User: The target is a NIPSNAP domain-containing protein from Thalassotalea.

Target sequence: MKIQKTIASVILVMLFSLIGHSQAAQQISTIDFIKINNPYSKETLYFYENNWQVLREKAMNKGFIDSFMLIKVPATPQAPFHLMLITTYRNNEQFESREKNFSQLMSGSTGPMLLNNVPPEQFRTMIFNKTSSVVVTSEK

Starting nanobody, numbered sequentially along the chain: EVQLQASGGGLVQAGGSLRLSCAASRSILSIHPRGWYRQAPGKQRELVASISGNRPTPYPDSVKGRFAISRDNAENTVYLQMNSLKPEDTAVYYCNTLDHSGRSFWGQGTQVTVSS

Backbone model:
Amino acid sequence: MKIQKTIASVILVMLFSLIGHSQAAQQISTIDFIKINNPYSKETLYFYENNWQVLREKAMNKGFIDSFMLIKVPATPQAPFHLMLITTYRNNEQFESREKNFSQLMSGSTGPMLLNNVPPEQFRTMIFNKTSSVVVTSEK
Amino acid sequence: EVQLQASGGGLVQAGGSLRLSCAASRSILSIHPRGWYRQAPGKQRELVASISGNRPTPYPDSVKGRFAISRDNAENTVYLQMNSLKPEDTAVYYCNTLDHSGRSFWGQGTQVTVSS
């Protein structure tokens, strides 16, 4: 009876410790807001789908990021961007390692794939970016 | 933060050669693809050459066979060898890098002037 009570108490304390550490992990997202410069919508989407997306797929396969999204939005004068590029990191450790991890993936790349040889500074403008902490998500 | 220093420009006679260099100051944080662009007066900035860890990307027809990009990873430096220079190559030459988000970082330009 004494040994069983002691074992149960240790297991309960260990479970609380695991739950506490899991709740301390905070997902972080970076968000880039991109304006497509007229008339280069095809060149802009080609660039992100064939460079940004491919790199994120490799990063997911290596466990370097949690997820990514490329979102198209209608531009307005108050919000003059057309794309949101979202990269989500599982926790702060993964986020702080992002430059090292992406540099590893990029060391073998052949450079940017471009449609019609139009350079990025011509076909799009990066309006701003944000780094965010995920407060709530429904993802399992 | 990445800082890029482009150098090696100057005045050269047609048919001559120049070698441009571009060094990045934050080598411990990232390895970036590197490129060279140029801008002549009254024209848009245009891609001249780019390189990744494997090899140069295809060159524009205007410089193919005359210009060659290369990289020295030990010195974190990218070069542009320009041969058989023509007056139409006269421009300010910029080196750049793209980070993993596709953001452009630019060096200061270096003037190349090719006289006939």
């Amino acid at each position: 009876m004494k040994i069983q009570k002691t074992i149960a108490s240790v297991i309960l304390v260990m479970l609380f410790s695991l739950i506490g550490h899991s709740q301390a992990a905070q997902q972080i997202s970076t968000i880039d807001f991109i304006k497509i410069n007229n008339p280069y919508s095809k060149e802009t989407l080609y660039f992100y789908e064939n460079n940004w997306q491919v790199l994120r797929e490799k990063a997911m396969n290596k466990g370097f990021i949690d997820s990514f999204m490329l979102i198209k939005v209608p531009a307005t004068p108050q919000a003059p961007f057309h794309l949101m590029l979202i990269t989500t990191y599982r926790n702060n450790e993964q986020f702080e390692s992002r430059e090292k991890n992406f540099s590893q993936l990029m060391s073998g790349s052949t450079g940017p794939m471009l449609l019609n040889n139009v350079p990025p500074e011509q076909f799009r403008t990066m309006i701003f970016n944000k780094t965010s902490s995920v407060v709530v998500t429904s993802e399992k | 933060e990445v800082q890029l220093q482009a150098s090696g420009g100057g005045l050269v006679q047609a048919g001559g050669s120049l070698r441009l260099s571009c060094a990045a100051s934050r080598s411990i944080l990232s390895i970036h693809p590197r490129g060279w662009y140029r801008q002549a007066p009254g024209k848009q900035r245009e891609l001249v050459a780019s390189i990744s860890g494997n090899r140069p990307t295809p060159y524009p027809d205007s410089v193919k066979g005359r210009f060659a990009i290369s990289r020295d990873n030990a010195e974190n430096t990218v070069y542009l060898q320009m041969n058989s220079l023509k007056p139409e190559d006269t421009a300010v030459y910029y080196c750049n890098t793209l980070d993993h988000s596709g953001r452009s970082f630019w060096g200061q330009g270096t003037q190349v002037t090719v006289s006939s």

Expert: All structures and outcomes here are computed predictions, untested by experiment.

User: What happens with Arg55 to His and Leu98 to Trp in the binder?

Expert: This mutant is predicted to be neutral, so the starting design remains the running best. Neither residue at CDR2 position 55 steadily engages the target. In CDR3, Trp98 keeps target Phe47 and trades Pro120 for Asn51 and Pro112, while framework Tyr37 loses target Glu121. Gains and losses may cancel.

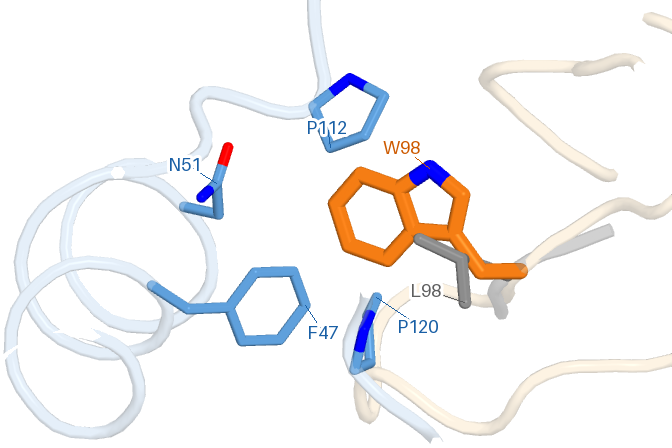
Leu98 to Trp, with the old side chain gray, the new orange, and target Phe47, Asn51, Pro112 and Pro120 blue. Each close-up shows one of several predicted models, with close polar atoms joined by dashes; the text counts only contacts that most of the models share.

User: And Ile31 to Leu with Ser52 to Val?

Expert: The prediction is neutral, and neither swap is kept. CDR1 residue 31 only grazes target Met106 either way. Val52 rests against target Gly111, where serine had no stable partner, apparently adding little.

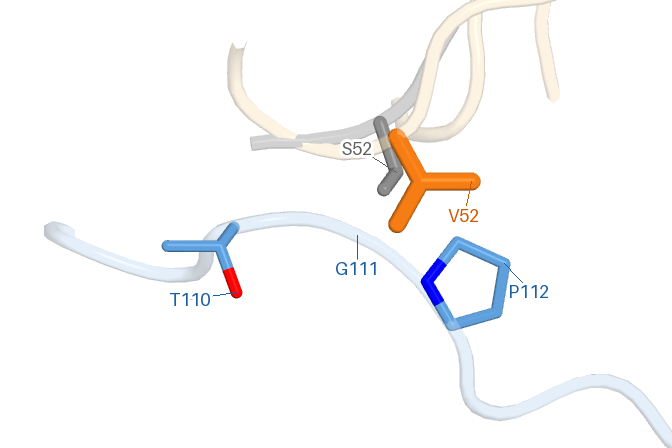
Ser52 to Val near target Gly111, with the old binder overlaid on the new pose.

User: What about His100 to Met and Arg103 to Thr?

Expert: They are predicted to be deleterious and are dropped. In CDR3, His100 hydrogen-bonds to target Arg56 and Glu99 and touches Phe102, while Arg103 lies against target Met126. The mutant cannot be placed reliably, so what becomes of these contacts is uncertain.

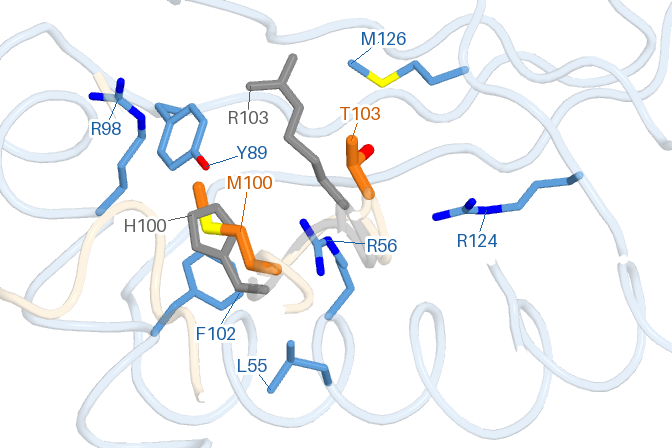
His100 to Met and Arg103 to Thr, with target Arg56, Phe102 and Met126.

User: His32 to Tyr with Ser101 to Asn?

Expert: This pair is predicted to be beneficial and becomes the running best. Where His32 had no steady partner, Tyr32 in CDR1 nestles against target Met106, Gly111 and Pro112, a surface suited to a broad ring. Asn101 turns serine's glancing contacts into a hydrogen bond with target Arg56. Binder Ser30 and Ser52 also gain contacts. Either swap could be responsible.

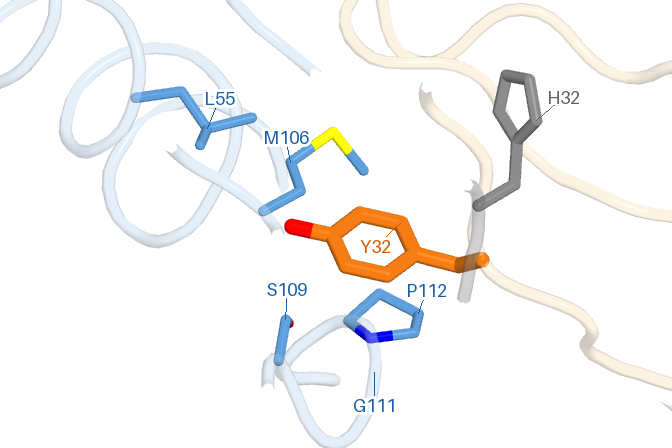
His32 to Tyr beside target Met106, Gly111 and Pro112.

User: How do Tyr32 to Asn and Asn101 to Ser fare?

Expert: They are predicted to be deleterious, so Tyr32 and Asn101 stay. Small, polar Asn32 merely brushes target Pro112, and Ser101 lacks the bond to target Arg56. Both side chains may be too short.

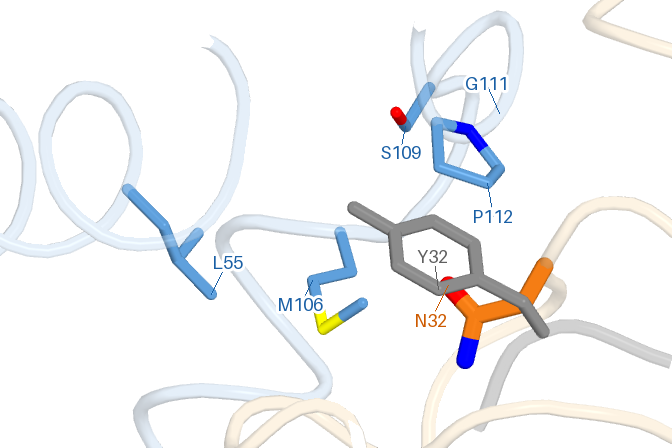
Tyr32 to Asn beside target Met106, Gly111 and Pro112.

User: Gly53 to Leu with Asn101 to Tyr?

Expert: The predicted effect is deleterious, and both are discarded. Leu53 keeps glycine's backbone bond to target Pro112 and adds contact with Thr110, Gly111 and Met113. Tyr101 bonds to target Arg98 instead of Arg56. Binder Ser30, Ser52 and Asn54 lose contacts, suggesting that the added bulk displaces them.

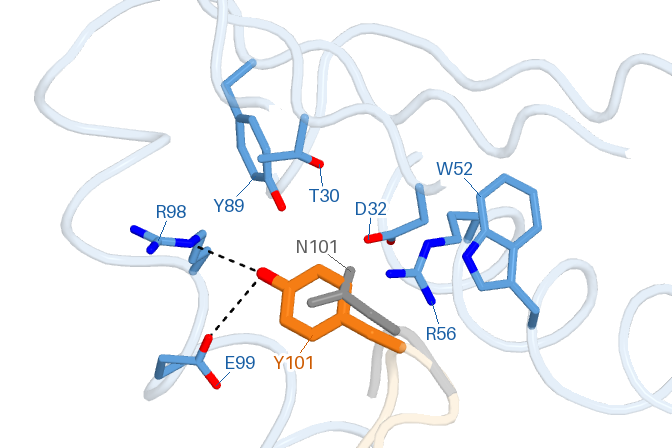
Asn101 to Tyr with target Arg56 and Arg98.

User: What do Ser30 to Asp and Tyr32 to Arg do?

Expert: They are predicted to be deleterious and are not kept. Ser30 bonds to target Glu99 and touches Phe102 and Ser103, whereas Asp30 only bonds to that serine. Arg32 skims target Met106, Gly108 and Ser109 in place of tyrosine's close fit, and CDR2 loses its bonds to target Pro112 and Leu114. Charge may suit this largely uncharged patch poorly.

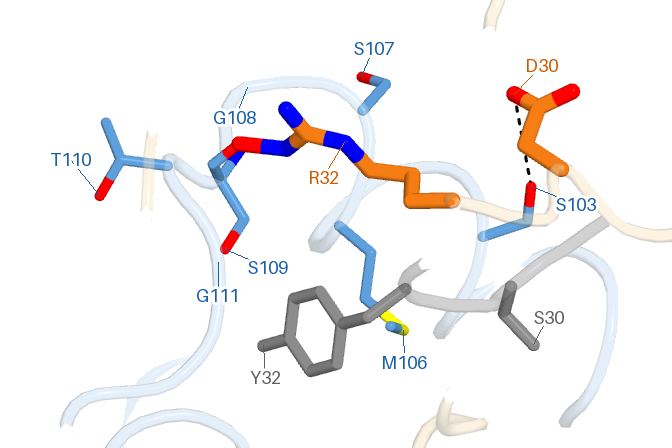
Ser30 to Asp and Tyr32 to Arg near target Ser103, Met106 and Ser109.

User: Leu29 to Met with His100 to Ile?

Expert: The prediction is strongly deleterious, and the running best stands. Residue 29 makes only faint contact either way. Ile100 retains the backbone bond to target Arg56 and contact with Phe102, but its nonpolar side chain cannot hydrogen-bond to Arg56 or Glu99. That may contribute, along with packing lost by binder Ser30.

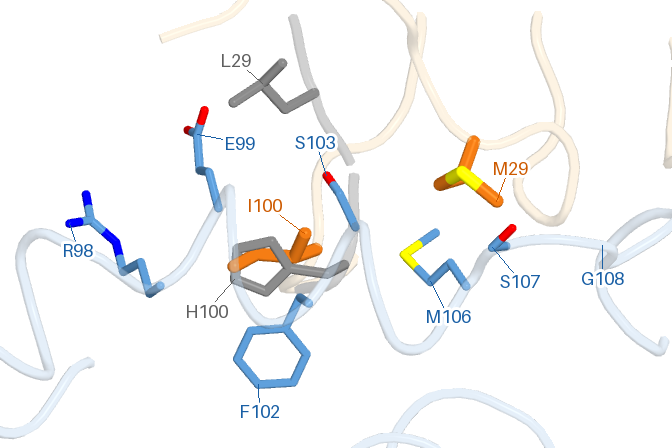
Leu29 to Met and His100 to Ile, with target Glu99, Phe102 and Ser103.

User: And Tyr32 to Leu alone?

Expert: It is predicted to be deleterious, so tyrosine stays. Leu32 hardly reaches target Met106 and leaves Gly111 and Pro112, while binder Arg34 loses its salt bridge to target Glu121. This isolates position 32 and suggests that hydrophobicity cannot replace tyrosine's shape and reach.

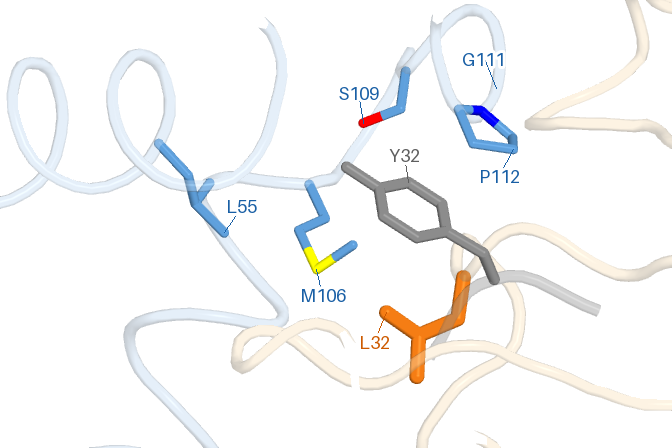
Tyr32 to Leu beside target Met106, Gly111 and Pro112.

User: Gly53 to Ser with Thr57 to Ser?

Expert: This mutant is neutral in the predictions and is not adopted. Ser53 keeps the backbone bond to target Pro112 and adds bonds to Gly111, but Ser57 gives up threonine's contact with target Asn117. The changes may offset each other.

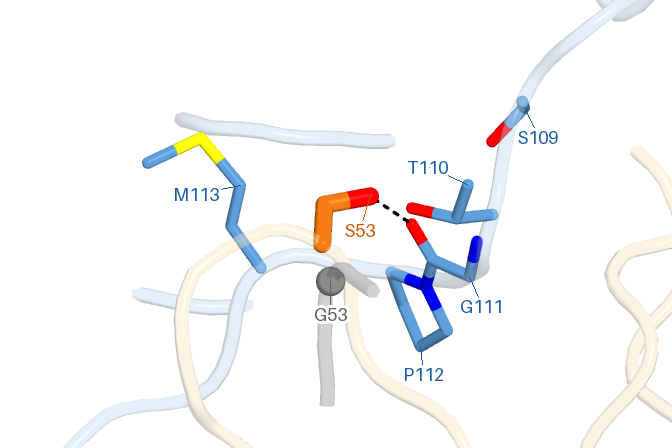
Gly53 to Ser alongside target Gly111 and Pro112.

User: What about Ser30 to Ile and Thr57 to Tyr?

Expert: Together they are predicted to be deleterious and are set aside. Ile30 loses serine's hold on target Glu99, Phe102 and Ser103. Tyr57 leaves target Asn117 and just grazes Pro112, while binder Tyr32 slips off target Gly111 and Pro112. The larger residues may shift how the binder sits.

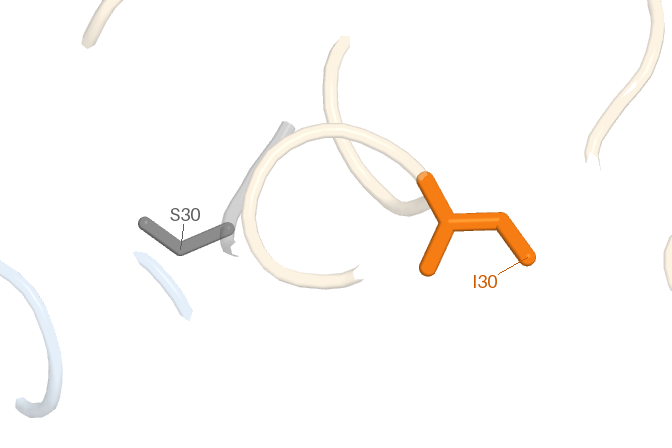
Ser30 to Ile, with the old binder overlaid on the new pose and no target residue near enough to draw.

User: Leu29 to Phe with Leu98 to Trp?

Expert: A strongly deleterious effect is predicted, so both leucines stay. Phe29 presses against target Glu99, Lys100 and Ser103, where leucine made little contact. Trp98 trades target Phe47 and Pro120 for Asn51 and Met106, and binder Tyr32 loses target Gly111 and Pro112. Crowding is plausible, but Trp98 appeared in a neutral mutant, so any harm from it may depend on its neighbours.

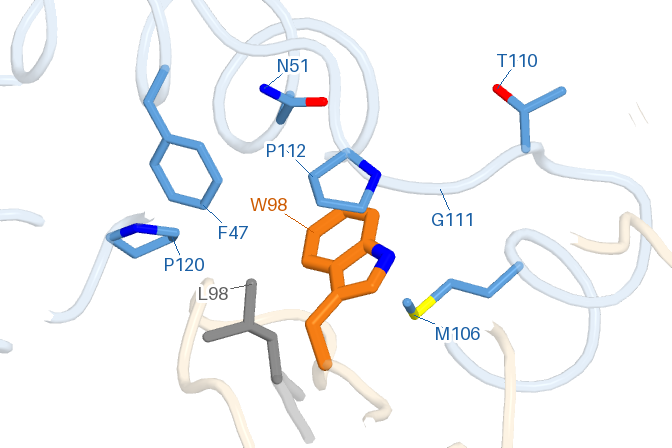
Leu98 to Trp among target Phe47, Asn51, Met106 and Pro112.

User: How does Pro58 to Ile fare?

Expert: It is predicted to be beneficial and joins the running best. Both residues touch target Asn117, so that contact alone does not explain it. Removing a rigid proline may let CDR2 resettle: binder Asn54 leaves target Thr110 for Met113 and takes over from binder Ser52 in bonding to target Leu114's backbone. Binder Tyr32 also gains target Ser109.

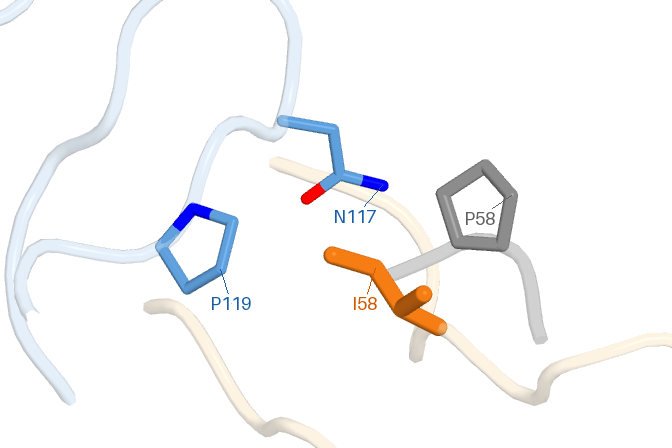
Pro58 to Ile beside target Asn117 and Pro119.

User: Pro56 to Asp with Arg103 to Leu?

Expert: The pair is predicted to be strongly deleterious and is dropped. Asp56 loses proline's backbone bond to target Asn117. Leu103 still touches target Met126 but forfeits Asn129 and the salt bridge with Asp32, which needs a positive charge. Either swap could account for the decline.

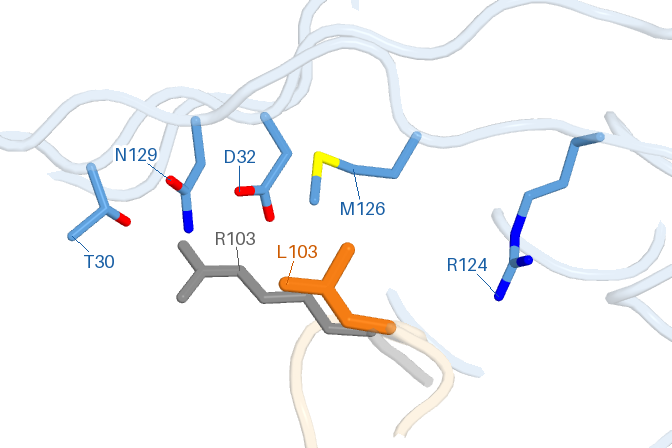
Arg103 to Leu with target Asp32, Met126 and Asn129.

User: And Ile31 to Leu with Gly102 to Met?

Expert: The prediction is beneficial, making this the running best. Met102 keeps glycine's backbone bond to target Arg124 and lays a flexible, nonpolar side chain against target Phe47, Tyr48, Asn51 and Trp52. Residue 31 still only brushes target Met106. Filling the aromatic patch is the likelier cause, though it is not isolated. The gain comes despite losses, including binder His100's side-chain bond to target Arg56.

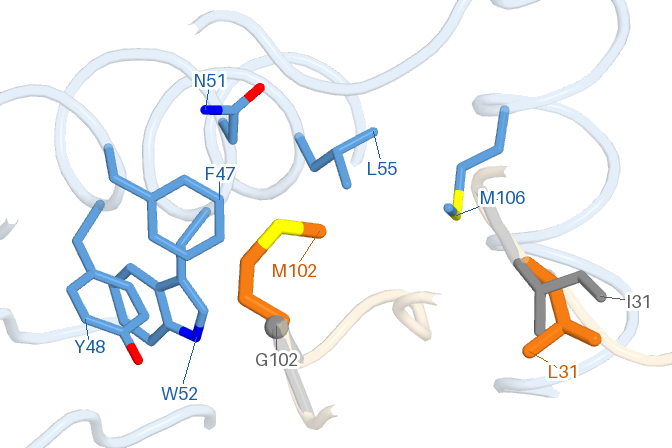
Ile31 to Leu and Gly102 to Met, with target Phe47, Tyr48, Trp52 and Met106.

User: Ser104 to Val?

Expert: This swap is predicted to be neutral, and serine stays. Val104 replaces a hydrogen bond to target Arg124 with light touches, and framework Trp106 loses target Glu121. Those contacts appear dispensable.

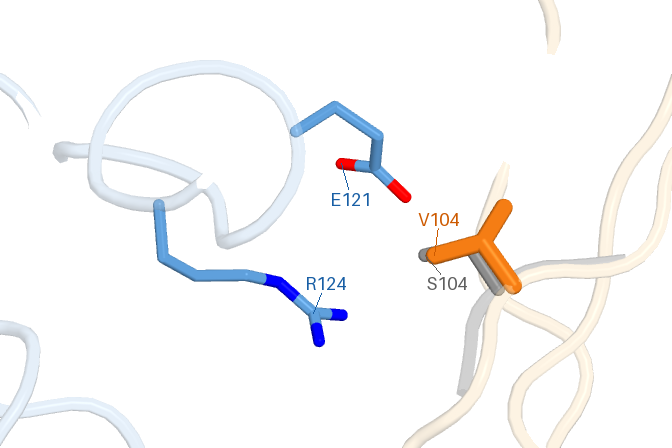
Ser104 to Val near target Glu121 and Arg124.

User: What about Asn54 to Arg and His100 to Tyr?

Expert: They are predicted to be strongly deleterious, and neither is kept. Arg54 still touches target Met113 but loses the bond to Leu114's backbone. Tyr100 gains a bond to target Arg98, yet lies against Glu99 without histidine's hydrogen bond. Either missing bond may matter.

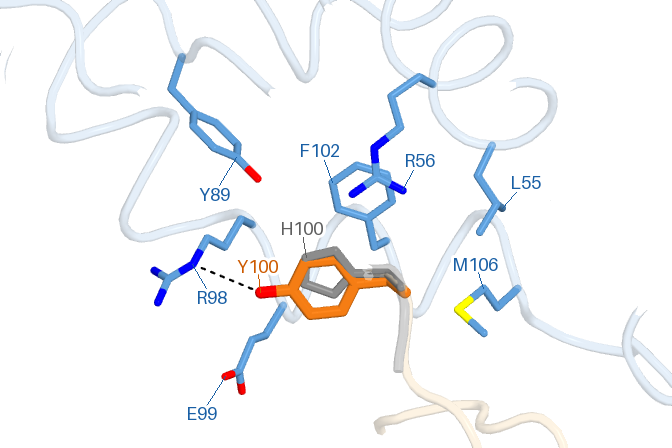
His100 to Tyr among target Arg56, Arg98, Glu99 and Phe102.

User: Which design is best overall, and what does this target want?

Expert: The best carries Ile31 to Leu, His32 to Tyr, Pro58 to Ile, Ser101 to Asn and Gly102 to Met. Together these are predicted to be strongly beneficial relative to the start, with a confidently modelled interface.

Final sequence: EVQLQASGGGLVQAGGSLRLSCAASRSILSLYPRGWYRQAPGKQRELVASISGNRPTIYPDSVKGRFAISRDNAENTVYLQMNSLKPEDTAVYYCNTLDHNMRSFWGQGTQVTVSS

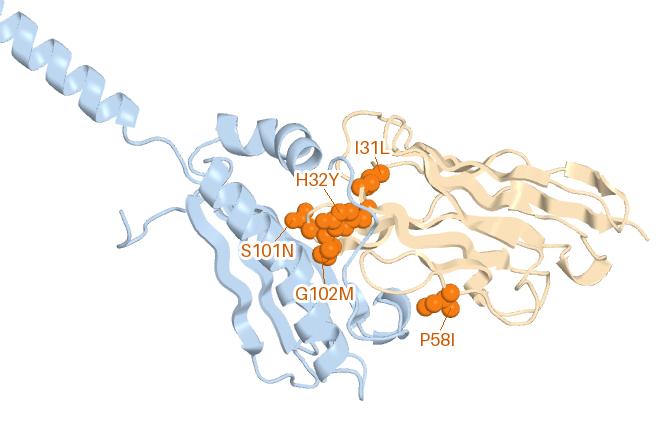
The final complex, with the target pale blue, the binder pale orange and side chains changed from the start as orange spheres.

In CDR1, the predictions favor tyrosine at 32 against target Met106, Gly111 and Pro112, a small polar Ser30, and Arg34 paired with target Glu121. In CDR2, they favor isoleucine over proline at 58, with a small residue at 53 and Asn54 bonding to the target's loop backbone.

In CDR3, they favor Leu98 and Met102 against the nonpolar surface around target Phe47, plus matched polar partners: His100 for target Glu99, Asn101 for target Arg56, and positive Arg103 for target Asp32.

They disfavor leucine, asparagine or arginine at binder position 32, replacing Ser30, His100 or Arg103, and adding aromatic bulk at 29 and 98 together. Only the preferences at 32 and 58 are backed by single swaps, so the others are less certain.